The target is glutathione S-transferase from Neisseria weixii.

Target sequence: MKLWYSNTSPYVRKVRAVTVHHALGTQIEARLISATAFSEQAEHNRDTPLGRIPVLQTDEGTWLYSSNVIAGYLDAQGSSHSLYPQDDKRWAVLNLHDLAAGMLDNTVDMVGEKLLHPEAEWWQSRHEQIIRRNTRTLPVLADAIKPFDTELNIGTINAVCVIDFLRFRSALTQADTMAGLTELAVWTDEMNARYACLAATQPCA

Starting nanobody, numbered sequentially along its chain: EVQLVESGGGLVQAGGSLRLSCVASGIDFSRAVLAWYRQPPGNERDWVATIGPRSTEYADSVKGRFTVSRDNAKNTLYLQMNSLEPEDTATYYCWDENNWIWGQGTLVTVSS

Folding the sequences together gives this model.
């Protein structure tokens, strides 16, 4: 399998966490994207018309275009405990995953603008809106996590991804101003220590 | 920059024991997630064990016989292999999950 990735993408982190959980890393040819926000690599553009990461080619040659599809595909290829419960927890796990994904989408868009433009060009009112939305969403996220405690599933993985991304980019996300983040950060640190797949994939420069 | 060097392979009789080492450089060993893989002659690489800061995991085929450990002061990963069987004959590789880097491998041969 072939994967286009970066070391700082929270969407890539979710995919990598699934690969580590199932010990699939040896089956993946990893391709690093440098400066993806500004640069266009001809090979990457041929592999994905969206110009996004992650993107995965299966062994059959099919390209999968989203971290959501890729994570589900890789979990189905793995032999370890599935990260996608099919019992009475199913919808709570998927809903937790999507709550975290919505926070990530808004946060990544804001961080991308701030990294790519001088501050004078920033859409300040939109960024303030995103920060308010993230702040009011944190207690809802905390409540959605509670039934799982420190259980590893695709929902708790994506919750770790968003909390660590907020902290990693704290100067741009204003994570230090978000009430409720401290409690979630403690939970996230425990998850990162407990699980090899989360420890291995923490964002780094 | 990141480098993994395995050692400790060799010839051993069935039922015997062997300890493999993997010395890592260029990484933050205290946060590392490292793994052992093995490649039997003419076969694919199979996962053996993974160790994180507070976790260990084993393939079913080696549970109870193999133990993965680490010495952070020496930047060294270990694989203690007990009750060796001819089916354990392979080249053993160290793998860095953080950086996706392989070591060179060390050959283990288990004779009957």
């Amino acid at each position: 399998m072939k994967l286009w990735y970066s070391n700082t993408s929270p969407y890539v982190r979710k995919v990598r966490a699934v690969t580590v959980h199932h010990a699939l890393g040896t089956q993946i040819e990893a391709r690093l994207i440098s400066a993806t926000a500004f640069s266009e690599q001809a090979e990457h553009n041929r592999d994905t018309p969206l110009g996004r990461i992650p993107v995965l080619q299966t062994d059959e040659g099919t390209w999968l275009y989203s971290s959501n599809v890729i994570a589900g595909y890789l979990d189905a290829q793995g032999s370890s405990h599935s990260l996608y419960p099919q019992d009475d927890k199913r919808w709570a796990v998927l809903n937790l995953h999507d709550l975290a994904a919505g926070m990530l989408d808004n946060t990544v868009d804001m961080v991308g603008e701030k990294l790519l433009h001088p501050e004078a060009e920033w859409w300040q009112s939109r960024h303030e809106q995103i920060i308010r939305r993230n702040t009011r969403t944190l207690p809802v996220l905390a409540d959605a996590i509670k039934p799982f405690d420190t259980e590893l599933n695709i929902g708790t993985i994506n919750a770790v991804c968003v909390i660590d991304f907020l902290r990693f980019r704290s100067a741009l996300t204003q994570a230090d101003t978000m009430a409720g983040l401290t409690e979630l950060a403690v939970w996230t640190d425990e998850m990162n220590a407990r699980y090899a797949c989360l420890a291995a994939t923490q964002p780094c420069a | 920059e990141v480098q993994l060097v395995e050692s400790g392979g060799g010839l051993v009789q069935a039922g015997g024991s062997l300890r493999l080492s993997c010395v890592a450089s260029g990484i933050d060993f205290s946060r590392a997630v490292l793994a052992w893989y093995r490649q039997p002659p003419g076969n694919e690489r199979d996962w053996v064990a993974t160790i994180g800061p507070r976790s260990t995991e084993y393939a079913d085929s080696v549970k109870g016989r193999f133990t993965v450990s680490r010495d952070n002061a020496k930047n060294t990963l270990y694989l203690q292999m007990n009750s060796l069987e001819p089916e354990d004959t392979a080249t053993y590789y160290c793998w860095d999950e953080n950086n996706w880097i392989w070591g060179q491998g060390t050959l283990v041969t288990v004779s009957s």

All structures here, and every judgment that a change strengthens, weakens or preserves binding, are computed rather than measured.

The first step, V33I in the binder's CDR1, scores far below the starting design, which serves as the reference. V33 rests against target residues A196, A199 and A200, whereas the isoleucine variant cannot be placed reliably on the target. These alanines may leave no room for an extra carbon.

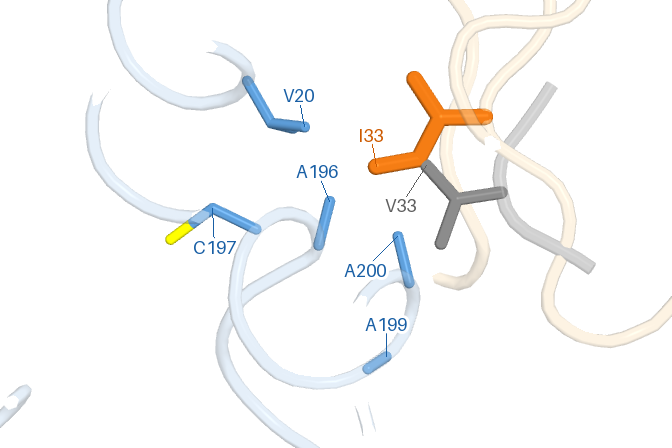
V33I beside target A196, A199 and A200, with the old side chain gray, the new one orange and target residues blue. In every panel, a dashed line is a polar contact in that particular model; the text counts only contacts that most of the models share.

S55E, in CDR2, is predicted to bind worse. The serine only grazes target R194, Y195 and A196, and with glutamate the binding arrangement becomes uncertain. An acid might seem suited to the nearby arginine, but this one may be too long to fit.

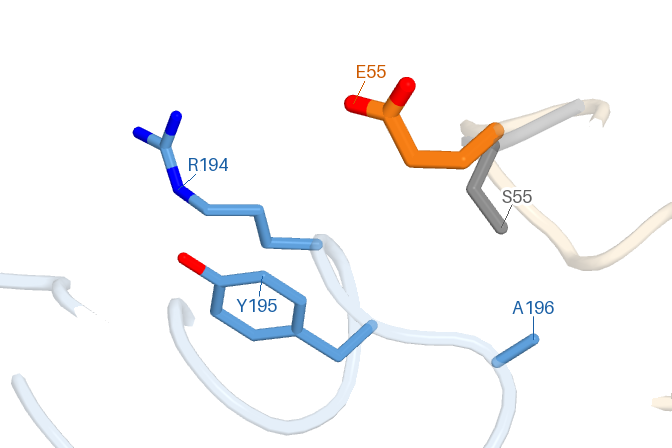
S55E with target R194, Y195 and A196.

In CDR3, N98L is expected to hurt considerably. N98 hydrogen-bonds through its backbone to target R16 and lies against A200. Leucine is similar in size yet yields no dependable complex, suggesting that polarity or shape matters here.

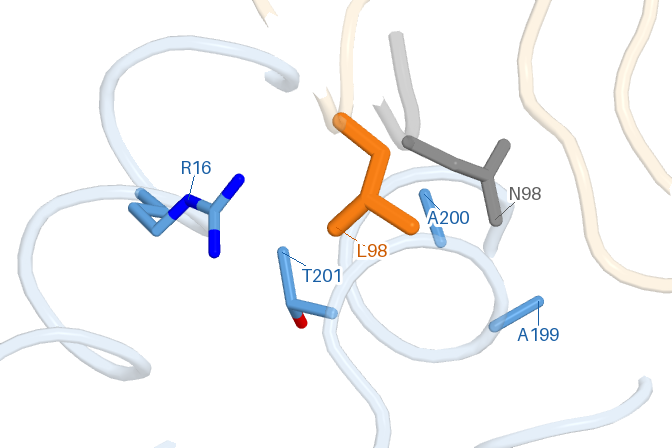
N98L near target R16 and A200.

W100D, also in CDR3, underperforms badly in silico. The tryptophan spreads across target R16, I28 and A30, while the aspartate variant finds no convincing position. A small, charged group probably cannot replace that broad aromatic surface.

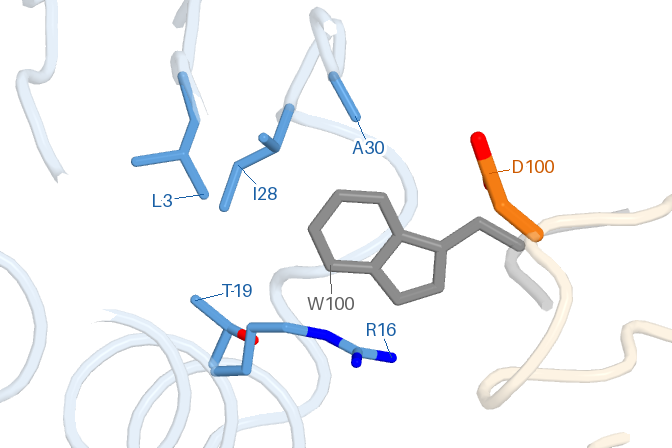
W100D laid onto the earlier design's pose, with target R16, I28 and A30.

The CDR2 substitution R54E is predicted to be deleterious. R54 forms a salt bridge with target E190 and touches A193, although it also lies near the positive R194. Reversing the charge leaves the complex poorly defined, plausibly because repulsion from E190 outweighs any attraction to R194.

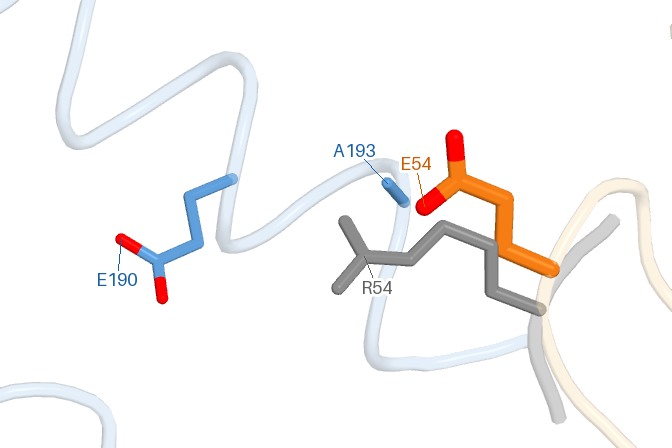
R54E beside target E190 and A193.

P53I, next door in CDR2, outperforms the reference in silico. Proline contacts target A199; isoleucine keeps that contact and also reaches A193. The binder's R54 gains a backbone-to-backbone hydrogen bond with the same A193, so removing the proline ring may let the loop settle closer. The P53I design becomes the reference.

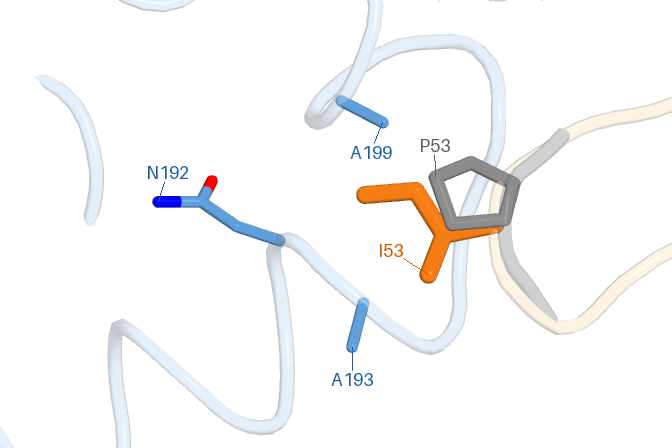
P53I with target N192, A193 and A199.

W100Y scores below this new reference. Tryptophan here covers target Y5, R16, I28 and A30; tyrosine loses I28 but adds a hydrogen bond to R16. Elsewhere, binder W95 meets target T26, and binder N98 hydrogen-bonds to the backbone of target A200. These gains apparently do not make up for the smaller ring.

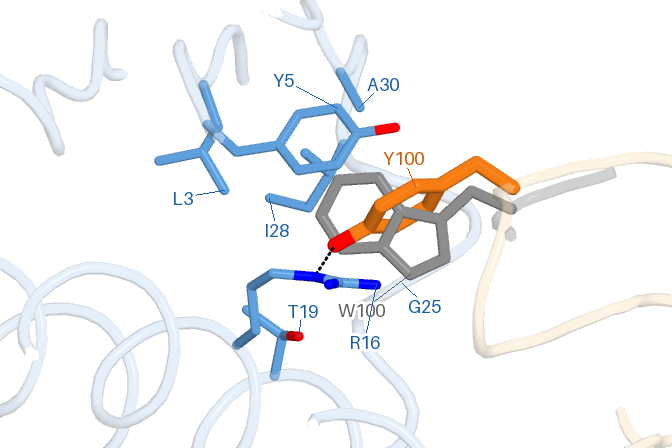
W100Y among target Y5, R16, I28 and A30.

Back in CDR1, V33L is predicted to bind much worse. Valine's fit against target A196, A199 and A200 gives way to an uncertain complex. Both larger aliphatic residues fare alike, which points to a tight size limit.

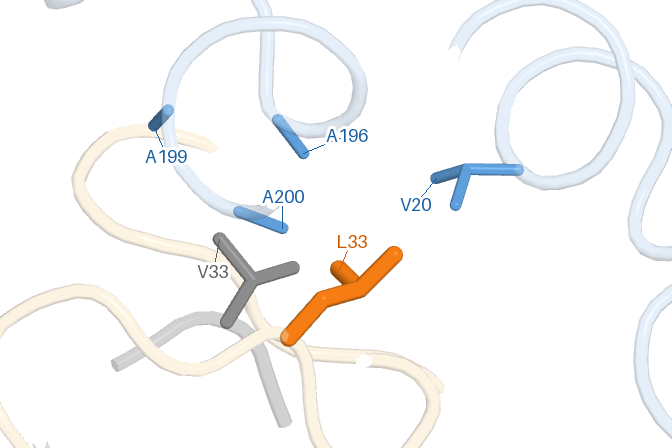
V33L beside target A196, A199 and A200.

R54K is predicted to be strongly deleterious. Arginine pairs with target E190 and both touches and backbone-bonds to A193, whereas the lysine variant has no reliable placement. Positive charge alone seems insufficient; arginine's reach and flat, hydrogen-bonding tip may be what counts.

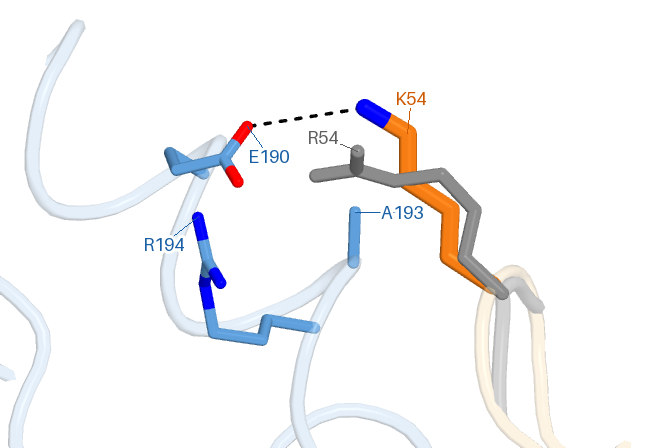
R54K with target E190, A193 and R194.

The step N98T is predicted to be neutral. Threonine preserves the backbone hydrogen bond to target R16 and exchanges packing against A200 for a hydrogen bond to that residue's backbone. Another small, uncharged polar residue thus appears acceptable, but the reference keeps N98.

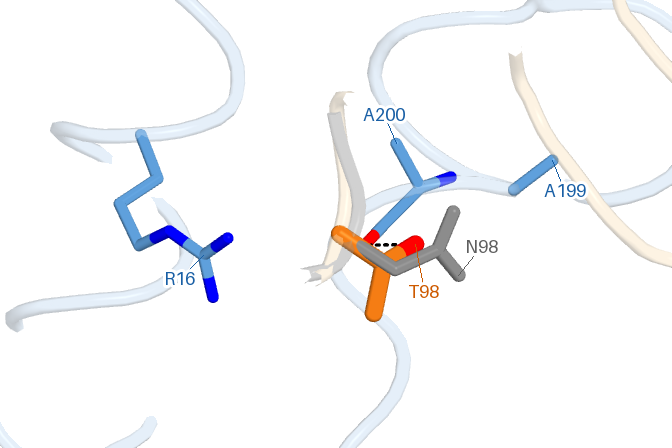
N98T near target R16, A199 and A200.

I53N falls far below the reference in silico. Isoleucine lies against target A193 and A199, and no trustworthy complex emerges with asparagine. The alanines' methyl groups offer an amide no hydrogen bonds, which may explain why proline and isoleucine suit this spot better.

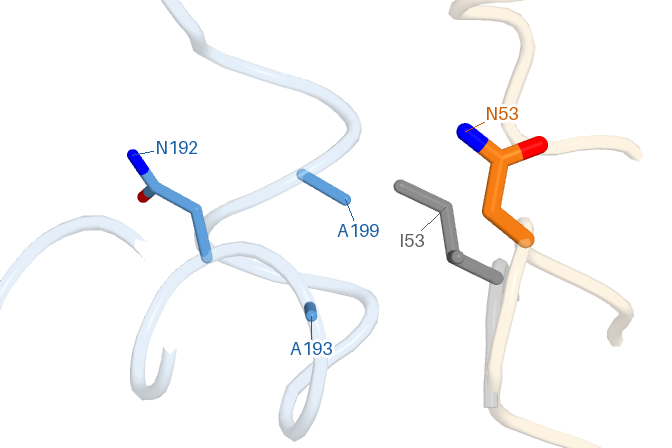
I53N beside target N192, A193 and A199.

N98D is expected to hurt greatly. Asparagine's contacts with target R16 and A200 give way to an unresolved binding arrangement, although aspartate has nearly the same shape. The bond to R16 uses the binder's backbone, so an acidic side chain need not gain a salt bridge and may instead be costly to bury near A200.

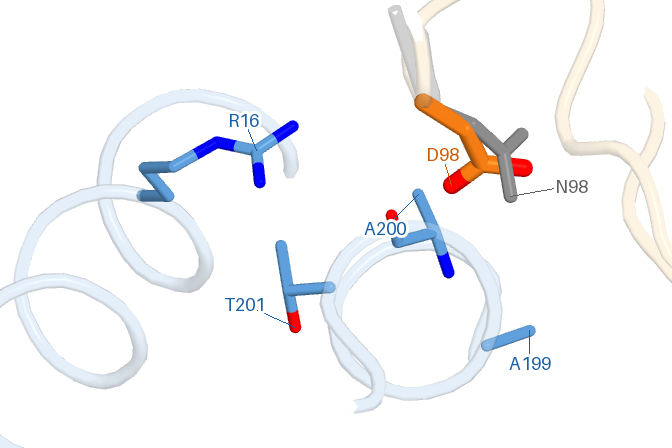
N98D laid onto the earlier design's pose, with target R16 and A200.

R54I underperforms in silico. Isoleucine touches target A193 and R194 but loses the E190 salt bridge and the backbone bond to A193, which probably accounts for the decline. The contacts do not explain why lysine costs more than isoleucine or glutamate.

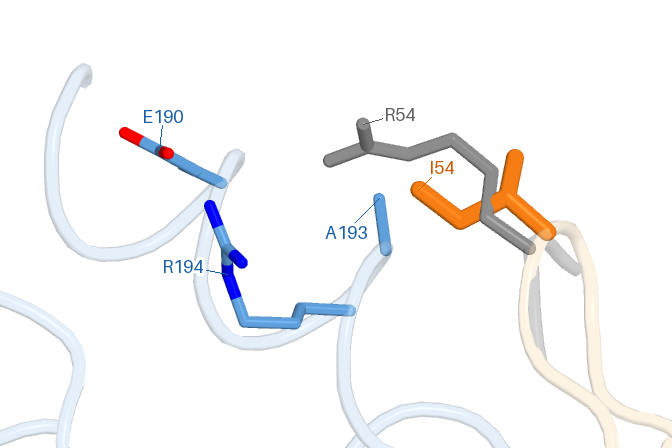
R54I with target E190, A193 and R194.

E57K, further along CDR2, is predicted to be beneficial. The glutamate has no consistent partner on the target, while lysine hydrogen-bonds to target S80 and to the backbone of H21. Its long side chain ends in a hydrogen-bond donor, which seems to bring an idle position into the interface. K57 joins I53 in the reference.

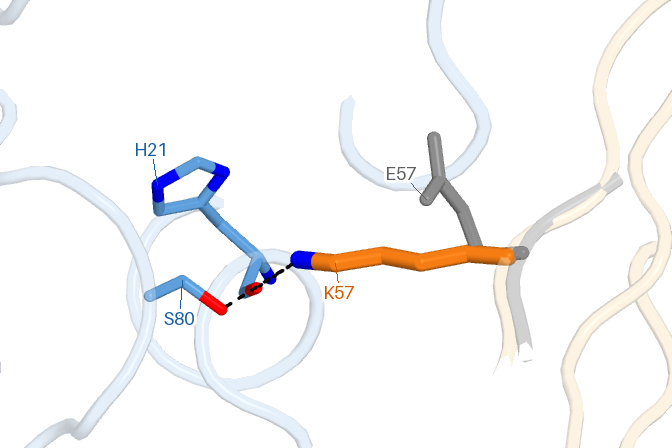
E57K near target H21 and S80.

S55D scores above the reference. Where serine only brushes target R194 and A196, aspartate settles against Y195 and A196 and hydrogen-bonds to the A196 backbone. Glutamate was unfavorable here in the starting design, so the benefit probably comes from a short, well-placed acceptor more than from charge alone. D55 is carried forward.

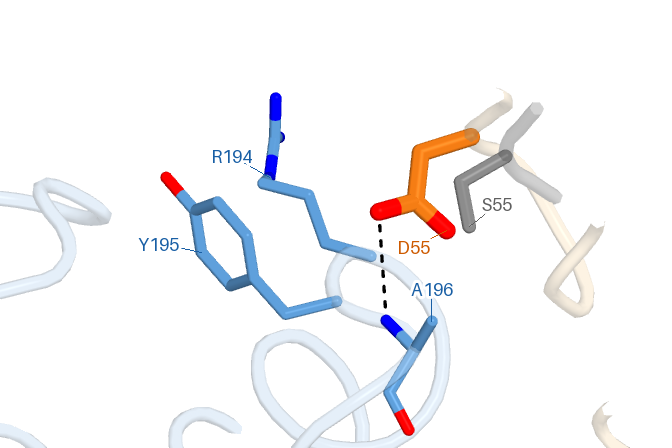
S55D with target R194, Y195 and A196.

W100Y, repeated on the updated reference, is predicted to bind far worse. Tryptophan lies on target Y5, R16 and A30, but tyrosine holds no lasting contact. The nanobody shifts on the target, and its N98 loses the backbone bond to target R16. This suggests that tryptophan anchors CDR3, and that a substitution's cost depends on the surrounding sequence.

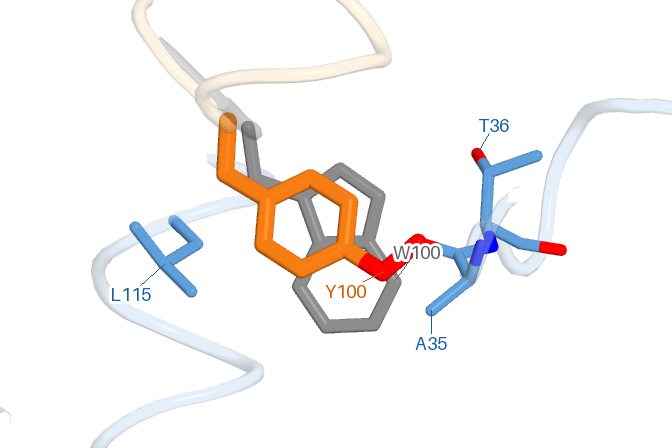
W100Y with the old binder laid onto the new pose, showing target A35, T36 and L115.

D55Y underperforms by a wide margin in silico. Aspartate fits against target Y195 and A196 and bonds to the latter's backbone, whereas the tyrosine variant cannot be positioned with confidence. The ring is probably too bulky to reproduce that close hydrogen bond, and D55 stays.

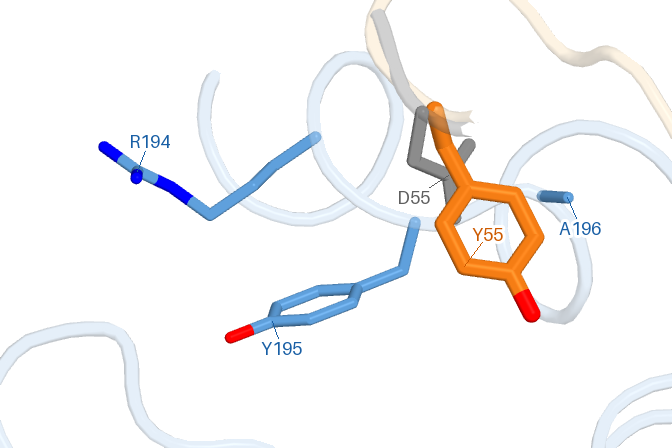
D55Y laid onto the earlier design's pose, with target R194, Y195 and A196.

The best design overall combines P53I, S55D and E57K. It scores far above the starting nanobody, and its interface is predicted with confidence.

Final sequence: EVQLVESGGGLVQAGGSLRLSCVASGIDFSRAVLAWYRQPPGNERDWVATIGIRDTKYADSVKGRFTVSRDNAKNTLYLQMNSLEPEDTATYYCWDENNWIWGQGTLVTVSS

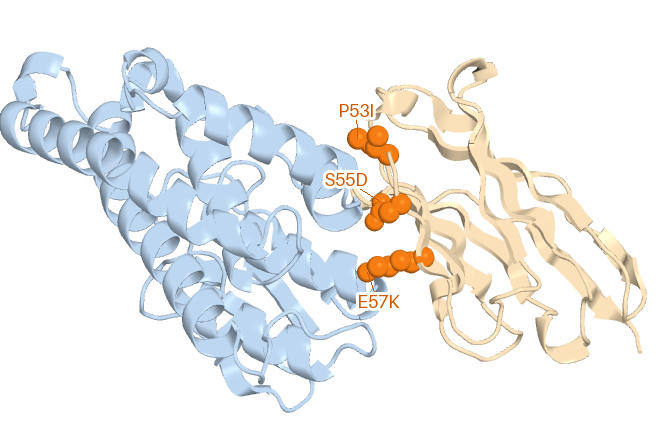
The whole final complex, with the target pale blue, the binder pale orange and side chains that differ from the start as orange spheres.

Against this target, the predictions favor a CDR2 fitted closely to the target stretch from E190 to A199. Binder position 53 does best with a nonpolar isoleucine against target A193 and A199, position 54 with an arginine reaching E190, and position 55 with a short acceptor, aspartate, for the A196 backbone. At position 57 they favor lysine, which in the final model hydrogen-bonds to both the backbone and side chain of target H21.

Elsewhere, they favor a compact valine at binder position 33 against the target's alanine patch, a small, uncharged polar residue at 98, and tryptophan at 100 over target Y5, R16 and A30. The backbones of binder E97 and N98 hold target R16. Framework residues Y37 and W102 meet target T26, and framework W47 meets target A23, although neither these three nor E97 was varied.

The predictions argue against extra bulk at binder position 33, a polar amide at 53, replacing arginine at 54 even with lysine, long or bulky residues at 55, leucine or aspartate at 98, and smaller side chains at 100.